# What a nanobody needs to hold a crystallin-like bacterial protein

Let's start with a tryptophan. The target has only one, it sits in a loop at the binding site, and it offers a broad, flat, greasy face to anything that docks there. The target is a Streptomyces killer toxin-like beta/gamma crystallin domain-containing protein, and the binder is a nanobody of 116 residues. Both are numbered straight along the chains shown here.

Target sequence: MNRSLKRVLVTAAATGALTAALPLSTAMAINQTGCGDRTDLVKITYNNGSSSVCFANAGAVNVSYSGVIRVTSGNNRLRFVSNGQTYSMEKWASKRIIDGTPHTITRLRIL

Starting nanobody: EVQLQASGGGLVQAGGSLRLSCAASRSISSFYAMGWYRQAPGKQRELVASISSSGRTNYPDSVKGRFAISRDNAENTVYLQMNSLKPEDTAVYYCNTETRRGYEFWGQGTQVTVSS

Co-folded model of the target and the binder:
């Protein structure tokens, strides 16, 4: 038999099993993508406005974008590091990063 | 450089409807996006609708299904149709535009008051 605490072992193993409740991971990782006409993505406007980049899906990534003037969150909550300081944004927010000093974003986390 | 004039606010009973207009001083077909935001006393300004140059729209859950943004490029005007209004929709409503370089321009606000 197998029905006591030893079953705990079996569940861990038999199924690390893989239980049907442990599906294959289908989660998307944070990824850089083109902005196109999307306004529901995280968007960083940088290089003093001449460049933009967008991100989708939860996760964290190290980046290096200089001359950042604005971050928009779209349908995402996020945190980012700019000039060593962490900023948080709610969904559908826009943050101007114009304080008289150049900003470089070095890390981005979509929650 | 871009002037936006919002209008159409007023007092309306709960359950009612109201249509806001935002007239732009330049062609709106060239902007990356236009949108409507609202700000109630003591709260942060929040997006309620956006429309891209290709006509893609976005709404936060709080207004989805009740508010509709549209635009008329010939009249350089963006509209916000607000239906099934609730007292919590009471706020000053602002329109804005985003250029393709990521700059924003804002209109003057128009007050919407929903009585219960």

That tryptophan is W92. Near it on the target lie T39 and the acidic D37, with R38 between them. Further along comes a basic stretch: K43, R70 and R96.

The starting nanobody meets the first region mostly with CDR2. Its N58 and framework L47 pack against W92, while its S52, S54 and R56 all reach D37. CDR3 covers the basic side, where E98 and E104 form salt bridges and Y103 packs on the target's I69. Y32, in CDR1, lies over T39.

One caution before we change anything: the structures and the verdicts on binding all come from a structure prediction model judging each interface, and nobody has tested them at the bench. Whether any of these nanobodies really binds is unknown.

## 1. N58->Q

Our first mutant carries one substitution in CDR2, N58->Q. It is less likely to bind, by the model. In the parent, N58 hydrogen-bonds to the target's T39 and packs on W92. Glutamine keeps the amide but adds length, and the model finds no placement it trusts for the mutant. Perhaps the longer side chain fits poorly in a spot where asparagine already serves both neighbors. N58 stays.

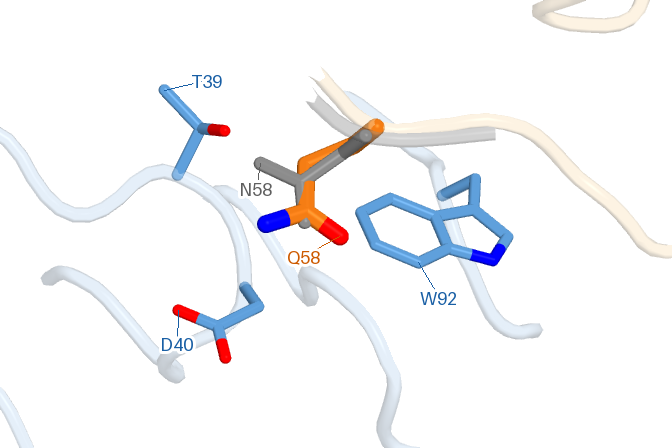
N58->Q in CDR2, with target residues T39, D40 and W92. Each close-up shows one of several predicted models, with close polar atoms joined by dashes; the description keeps to bonds found in a majority of the models.

## 2. A33->V / S50->Y / S54->Y

Now three substitutions together: A33->V in CDR1, with S50->Y and S54->Y in CDR2. The combination is computed to be unfavorable. In the parent, A33 only grazes the target's T39, S50 hydrogen-bonds to T39, and S54 hydrogen-bonds to D37. The mutant has no dependable predicted pose, so we can't see what replaces those contacts. The added bulk may be hard to fit, but nothing here tells us which substitution does the harm. The parent is unchanged.

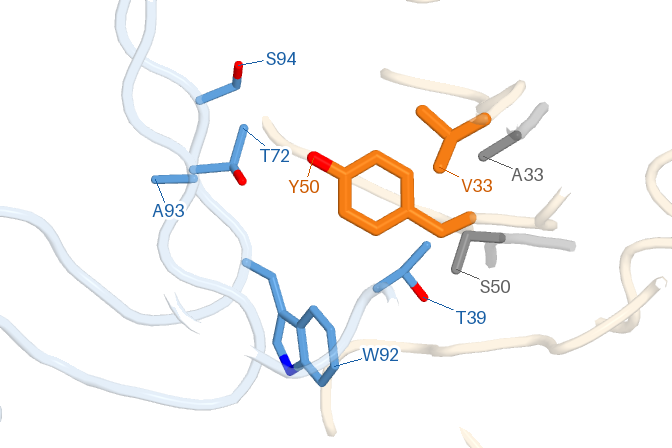
S50->Y and A33->V, with target residues T39, T72, W92, A93 and S94.

## 3. G102->E

We move to CDR3 and a single substitution, G102->E. The calculation disfavors it. G102 has no side chain, yet its backbone hydrogen-bonds to the target's R70. An acid beside basic R70 and K43 sounds attractive on charge alone. Even so, the model can't place this mutant with confidence, and a likely reason is that the site has little room for a side chain this large. Glycine remains.

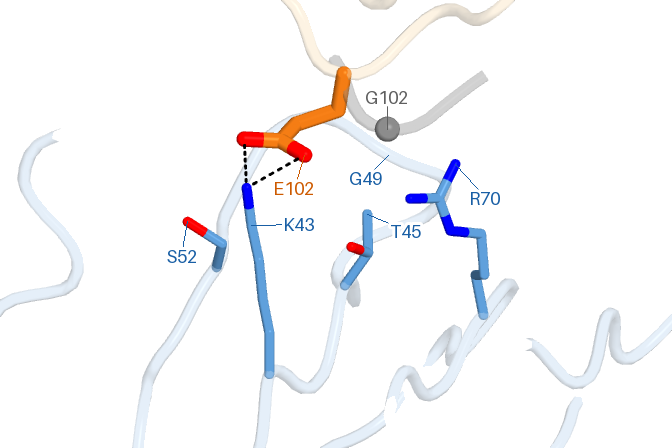
G102->E in CDR3, with target residues K43, T45, G49, S52 and R70.

## 4. R101->K / G102->Q / E104->L

Here are three CDR3 neighbors at once: R101->K, G102->Q and E104->L. Together they are predicted to destabilize the complex strongly. The parent's R101 packs on the target's G49 and S50, G102 offers its backbone hydrogen bond to R70, and E104 makes a salt bridge with R70. Leucine can't make that salt bridge, which may be part of the trouble. The mutant's pose is unreliable, though, and the three effects can't be separated. None is kept.

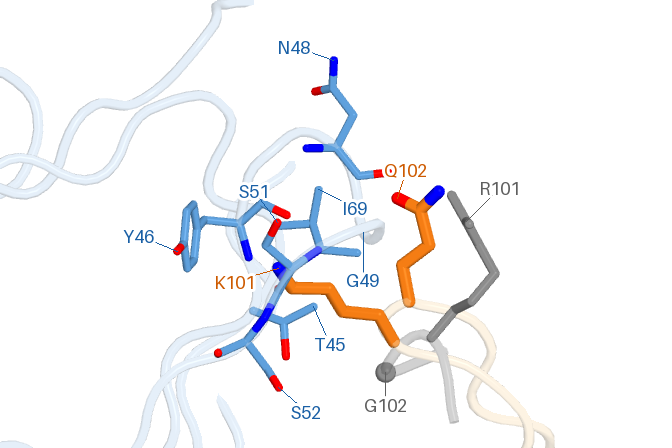
R101->K and G102->Q, laid onto the earlier design's pose, with target residues T45, Y46, N48, G49, S51, S52 and I69.

## 5. G102->A

Back to position 102, this time with the smallest possible side chain: G102->A. By the model, this mutant is about as likely to bind as the parent. A102 packs on the target's T45 and R70, and its backbone hydrogen bond now goes to R96 instead of R70. Elsewhere, Y32 gains a hydrogen bond to K43, while Y103 loses its packing on I69. Gains and losses seem to cancel, and a lone methyl group is probably small enough to be tolerated. With no advantage shown, the parent keeps G102.

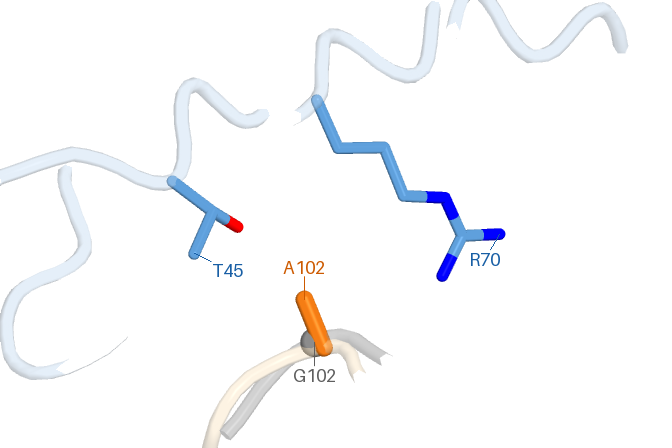
G102->A in CDR3, with target residues T45 and R70.

## 6. S54->R

In CDR2 we try S54->R. This substitution is predicted to stabilize the complex. The parent's S54 hydrogen-bonds to the target's D37; R54 gives that up and packs on D37 instead. The binder's Y32 now packs on D37 as well. A long, positively charged side chain beside an acid is a sensible match, and that may account for the gain, although the model shows packing here and no salt bridge. R54 is carried forward, and this mutant becomes the parent.

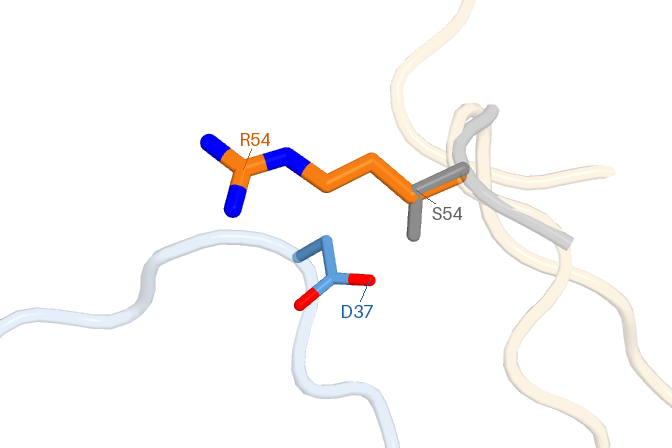
S54->R in CDR2, with target residue D37.

## 7. R56->H

Two positions along, we test R56->H. It is strongly disfavored by the calculation. R56 packs on the target's D37 and R38 and forms a salt bridge with D37, despite sitting close to the like charge of R38. Histidine is shorter and mostly uncharged at neutral pH, so it probably gives up much of the attraction to D37. No trustworthy pose emerges for the mutant. R56 stays, alongside R54.

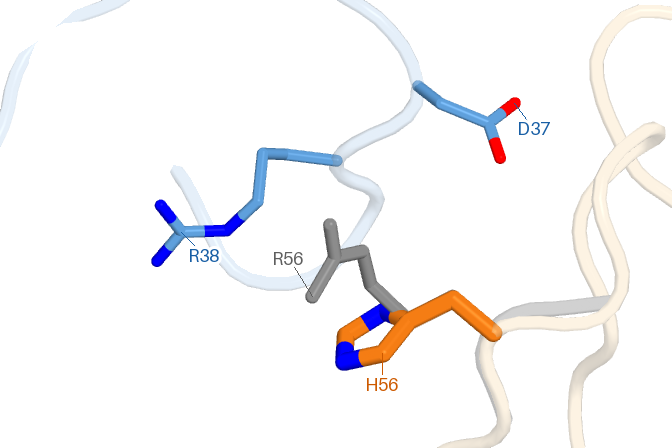
R56->H in CDR2, with target residues D37 and R38.

## 8. E104->P

In CDR3, E104->P is computed to be highly unfavorable. The parent's E104 packs on the target's R70, forms a salt bridge with it, and hydrogen-bonds to S94. Proline has no charge and no polar side chain, so it can't replace either polar contact, and that alone could be costly. The model doesn't settle on a pose for this mutant. E104 remains in the parent.

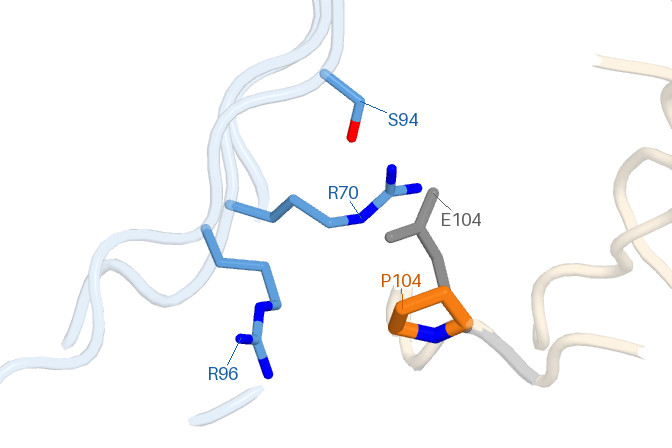
E104->P, laid onto the earlier design's pose, with target residues R70, S94 and R96.

## 9. Y32->N / S52->T / G102->V

This mutant changes all three loops: Y32->N, S52->T and G102->V. It is less likely to bind, by the model. Y32 had packed on the target's D37, T39 and K43 and hydrogen-bonded to the backbone of R38; N32 makes only slight contact with G36 and D37. T52 keeps S52's hydrogen bond and packing on D37. V102 packs on the target's S50, S51 and S52, but the backbone hydrogen bond to R70 is gone.

The whole pose shifts, too. E98 loses R70, R101 loses G49, and framework residues Y37 and Q44 pick up new contacts around S88, A93 and S94. Losing the large aromatic ring at position 32 may contribute, but the bundle hides each share. The parent stands.

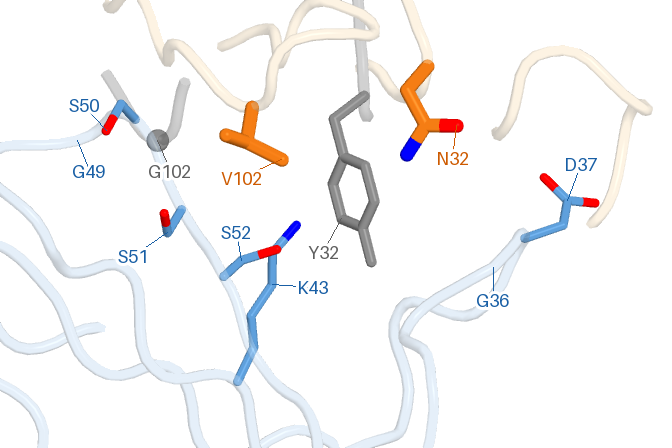
Y32->N and G102->V, with target residues G36, D37, K43, G49, S50, S51 and S52.

## 10. Y32->L / Y103->F / E104->D

Next come Y32->L in CDR1 and Y103->F / E104->D in CDR3. The trio is predicted to destabilize the complex severely. In the parent, Y32 covers D37, T39 and K43, Y103 packs on I69, and E104 holds R70 and S94. Leucine is greasy but not aromatic, so it may cover that polar patch less well. With no firm pose, we can't assign the loss to any one substitution. All three are dropped.

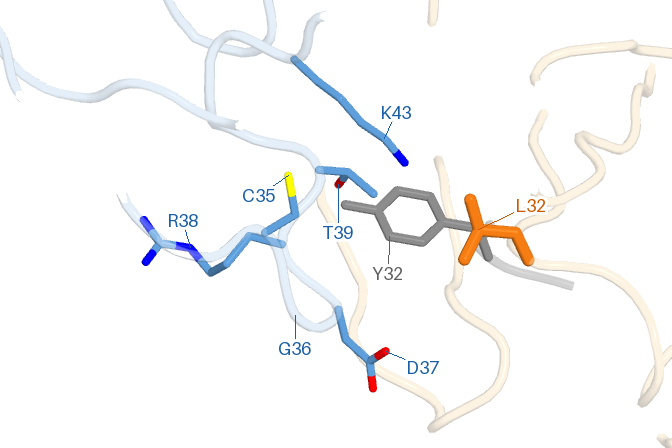
Y32->L in CDR1, with target residues C35, G36, D37, R38, T39 and K43.

## 11. G102->K

Position 102 again, now as G102->K. The mutant is far less likely to bind, by the model. Glycine's backbone hydrogen bond to R70 is the contact at stake, and the predicted pose is too uncertain to show whether it survives. Lysine is both long and positively charged, and it would sit among the target's K43 and R70, so bulk and charge repulsion may both count against it. The parent keeps glycine.

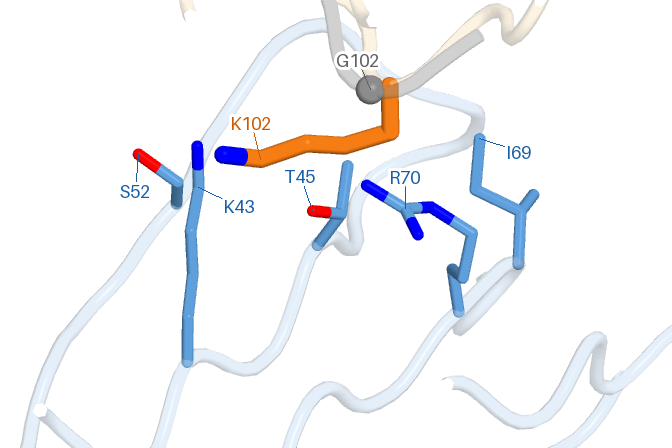
G102->K, laid onto the earlier design's pose, with target residues K43, T45, S52, I69 and R70.

## 12. A33->P

In CDR1 we look at A33->P, which the calculation strongly disfavors. What makes this instructive is how little A33 does directly: it just grazes T39. Lost contact is therefore a poor explanation. Proline restricts the backbone, so it may disturb the shape of CDR1, though the model gives no clear pose to confirm that. A33 stays.

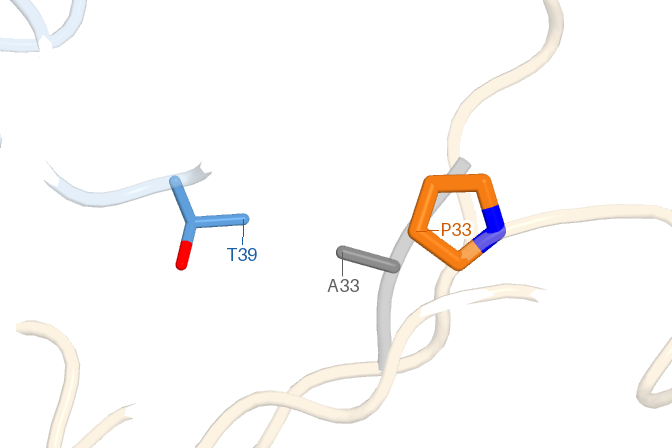
A33->P in CDR1, with target residue T39.

## 13. R54->S / Y59->D / R101->K

This one pairs a return to serine, R54->S, with Y59->D and R101->K. It is computed to be highly unfavorable. The parent's R54 packs on D37, Y59 lies only at the fringe of W92, and R101 packs on the target's G49 and S50. Taking the positive charge away from D37 may hurt, but the other two substitutions could matter just as much, and the pose is unresolved. Nothing is carried forward.

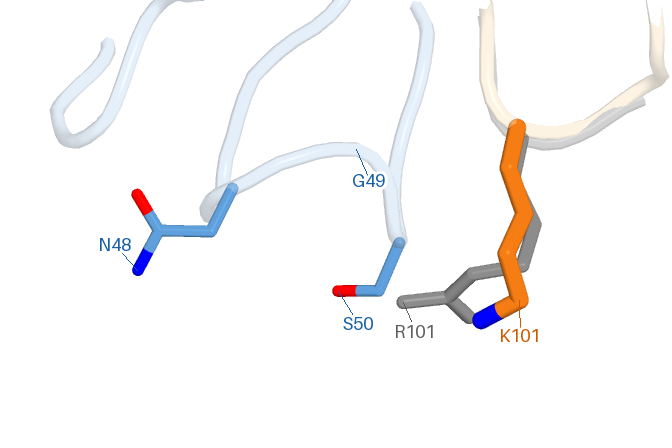
R101->K in CDR3, with target residues N48, G49 and S50.

## 14. R54->P

Now position 54 is tested by itself, with R54->P. The substitution is predicted to destabilize the complex by a wide margin. R54 packs on the target's D37; proline is short and uncharged, and probably can't take over that role. The mutant again lacks a pose we can lean on. R54 remains.

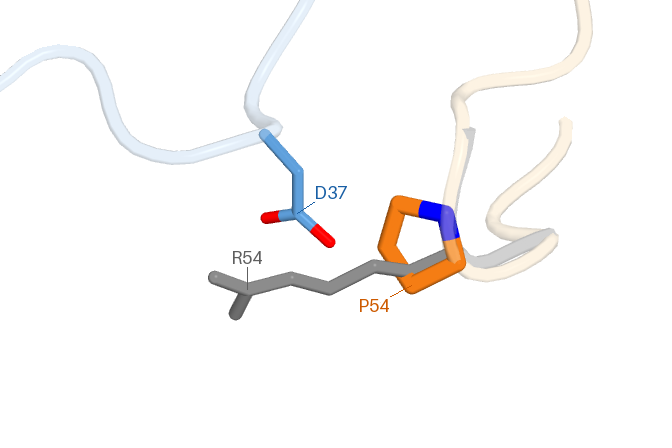
R54->P in CDR2, with target residue D37.

## 15. Y32->F / S50->V / E104->D

Three loops change together: Y32->F, S50->V and E104->D. This combination is strongly favored by the calculation. F32 still packs on D37 and T39, but gives up the hydrogen bond to the backbone of R38 and the packing on K43. V50 trades a hydrogen bond to T39 for packing on it. D104 keeps the salt bridge with R70 and adds one with R96, while the hydrogen bond to S94 goes.

On charge, an acid reaching two arginines makes sense as one source of the gain. The three substitutions arrive together, however, so none earns the credit alone. All three are carried forward in a new parent.

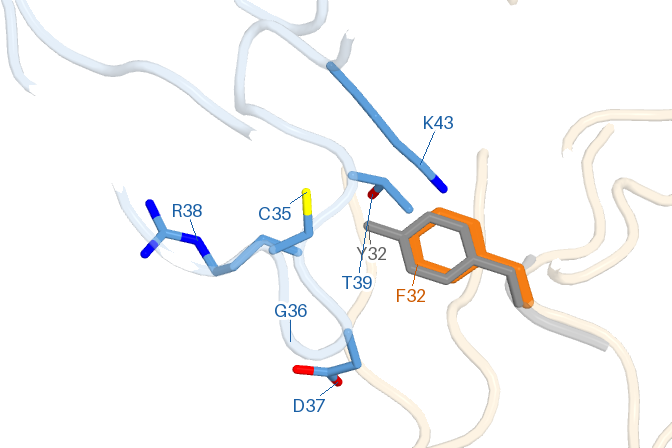
Y32->F in CDR1, with target residues C35, G36, D37, R38, T39 and K43.

## 16. G102->I

Against this parent we try G102->I, and it is far less likely to bind, by the model. The local contacts look respectable: I102 packs on the target's I69 and keeps the backbone hydrogen bond to R70. But E98 loses its salt bridge with K43, and Y103 loses its packing on I69. The bulky side chain may be displacing its neighbors. Glycine stays.

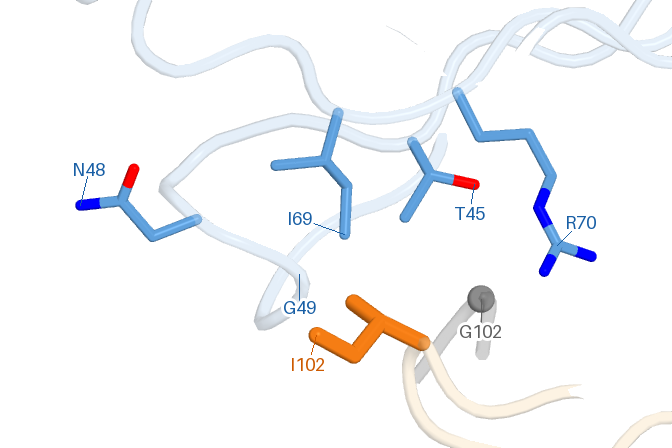
G102->I in CDR3, with target residues T45, N48, G49, I69 and R70.

## 17. R54->N / E98->W / R101->D

This mutant combines R54->N in CDR2 with E98->W / R101->D in CDR3. The set is computed to be highly unfavorable. In the parent, R54 packs on D37, E98 forms salt bridges with K43 and R70, and R101 packs on the target's G49 and S50. Two positive charges leave the binder, and one of them had lain against D37, which may be part of the cost. The pose can't be trusted, and the contributions stay tangled. The parent is unchanged.

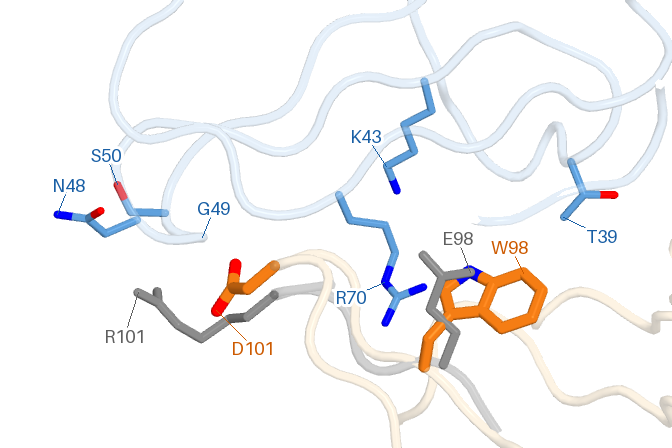
R101->D and E98->W, with target residues T39, K43, N48, G49, S50 and R70.

## 18. E98->L

Position 98 now stands alone, as E98->L. The mutant is more likely to bind, by the model. That is surprising on contacts: L98 keeps the packing on R70 but loses the salt bridges with K43 and R70, and D104 no longer forms one with R96. The contact list doesn't explain the gain. One possibility is that a greasy side chain pays less than a charged one to leave water. L98 is carried forward, and we have a new parent.

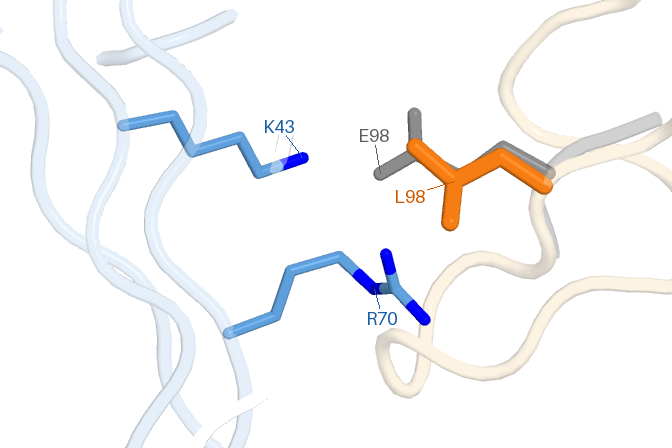
E98->L in CDR3, with target residues K43 and R70.

## 19. G102->A / Y103->W / D104->E

Last come three neighbors in CDR3: G102->A, Y103->W and D104->E. Together they are predicted to destabilize the complex strongly. A102 has no steady contact with the target, W103 only skims R96 and I98, and E104 barely meets S94. The parent's contacts with R70 and I69 disappear, as does R101's hydrogen bond to the backbone of N48. The pose shifts, perhaps because the larger tryptophan doesn't fit where tyrosine did, but the bundle can't prove it. The parent holds.

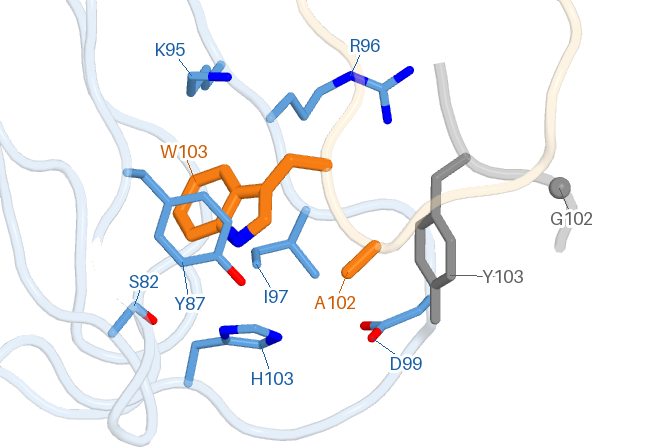
Y103->W and G102->A, with the old binder laid onto the new pose and target residues S82, Y87, K95, R96, I97, D99 and H103.

The best design is therefore the mutant from section 18, with Y32->F, S50->V, S54->R, E98->L and E104->D relative to the start. It is computed to be far more favorable than the starting nanobody.

Final nanobody: EVQLQASGGGLVQAGGSLRLSCAASRSISSFFAMGWYRQAPGKQRELVAVISSRGRTNYPDSVKGRFAISRDNAENTVYLQMNSLKPEDTAVYYCNTLTRRGYDFWGQGTQVTVSS

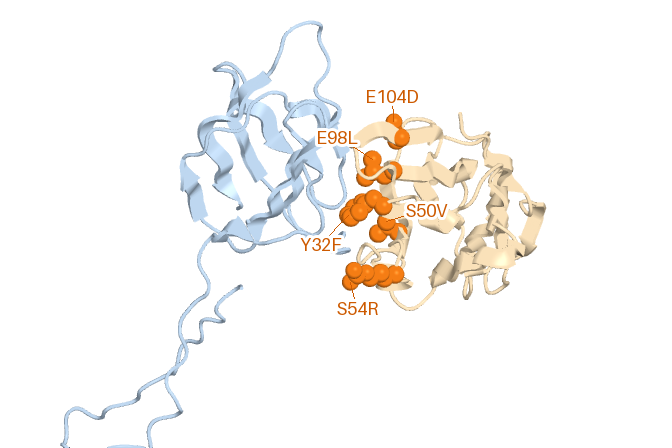
The whole final complex, with the target pale blue, the binder pale orange, and the side chains that differ from the start shown as orange spheres.

## What this target wants from a binder

Around D37, the predictions favor positive charge. R54 and R56 both lie against it, and the single substitutions R54->P and R56->H are strongly disfavored. S52 adds a hydrogen bond to D37, and threonine can keep that contact.

Near T39 and W92, keep N58, since even glutamine is predicted to do worse. L47 and P60 supply greasy packing on W92. V50 and F32 suit T39 in the final design, but they arrived together with D104, so their separate worth is open. An aromatic residue at 32 looks sensible; the asparagine and leucine versions fail, though only in bundles. Avoid proline at 33.

On the basic side, an acid at 104 is the sound choice for R70. Proline there is strongly disfavored, while the preference for aspartate over glutamate rests on bundles alone. At 98, leucine is predicted to beat glutamate, so not every basic neighbor needs an acid opposite it.

Position 102 wants to stay tiny. Alanine alone changes little, whereas glutamate, lysine and isoleucine each do worse alone. Keep Y103 on I69 and R101 beside N48, G49 and S50, with the reminder that their replacements were only ever tested in company.

The broader lesson is to match charge where it clearly pays, keep side chains small where the fit is close, and remember that a good-looking contact does not guarantee a better predicted complex.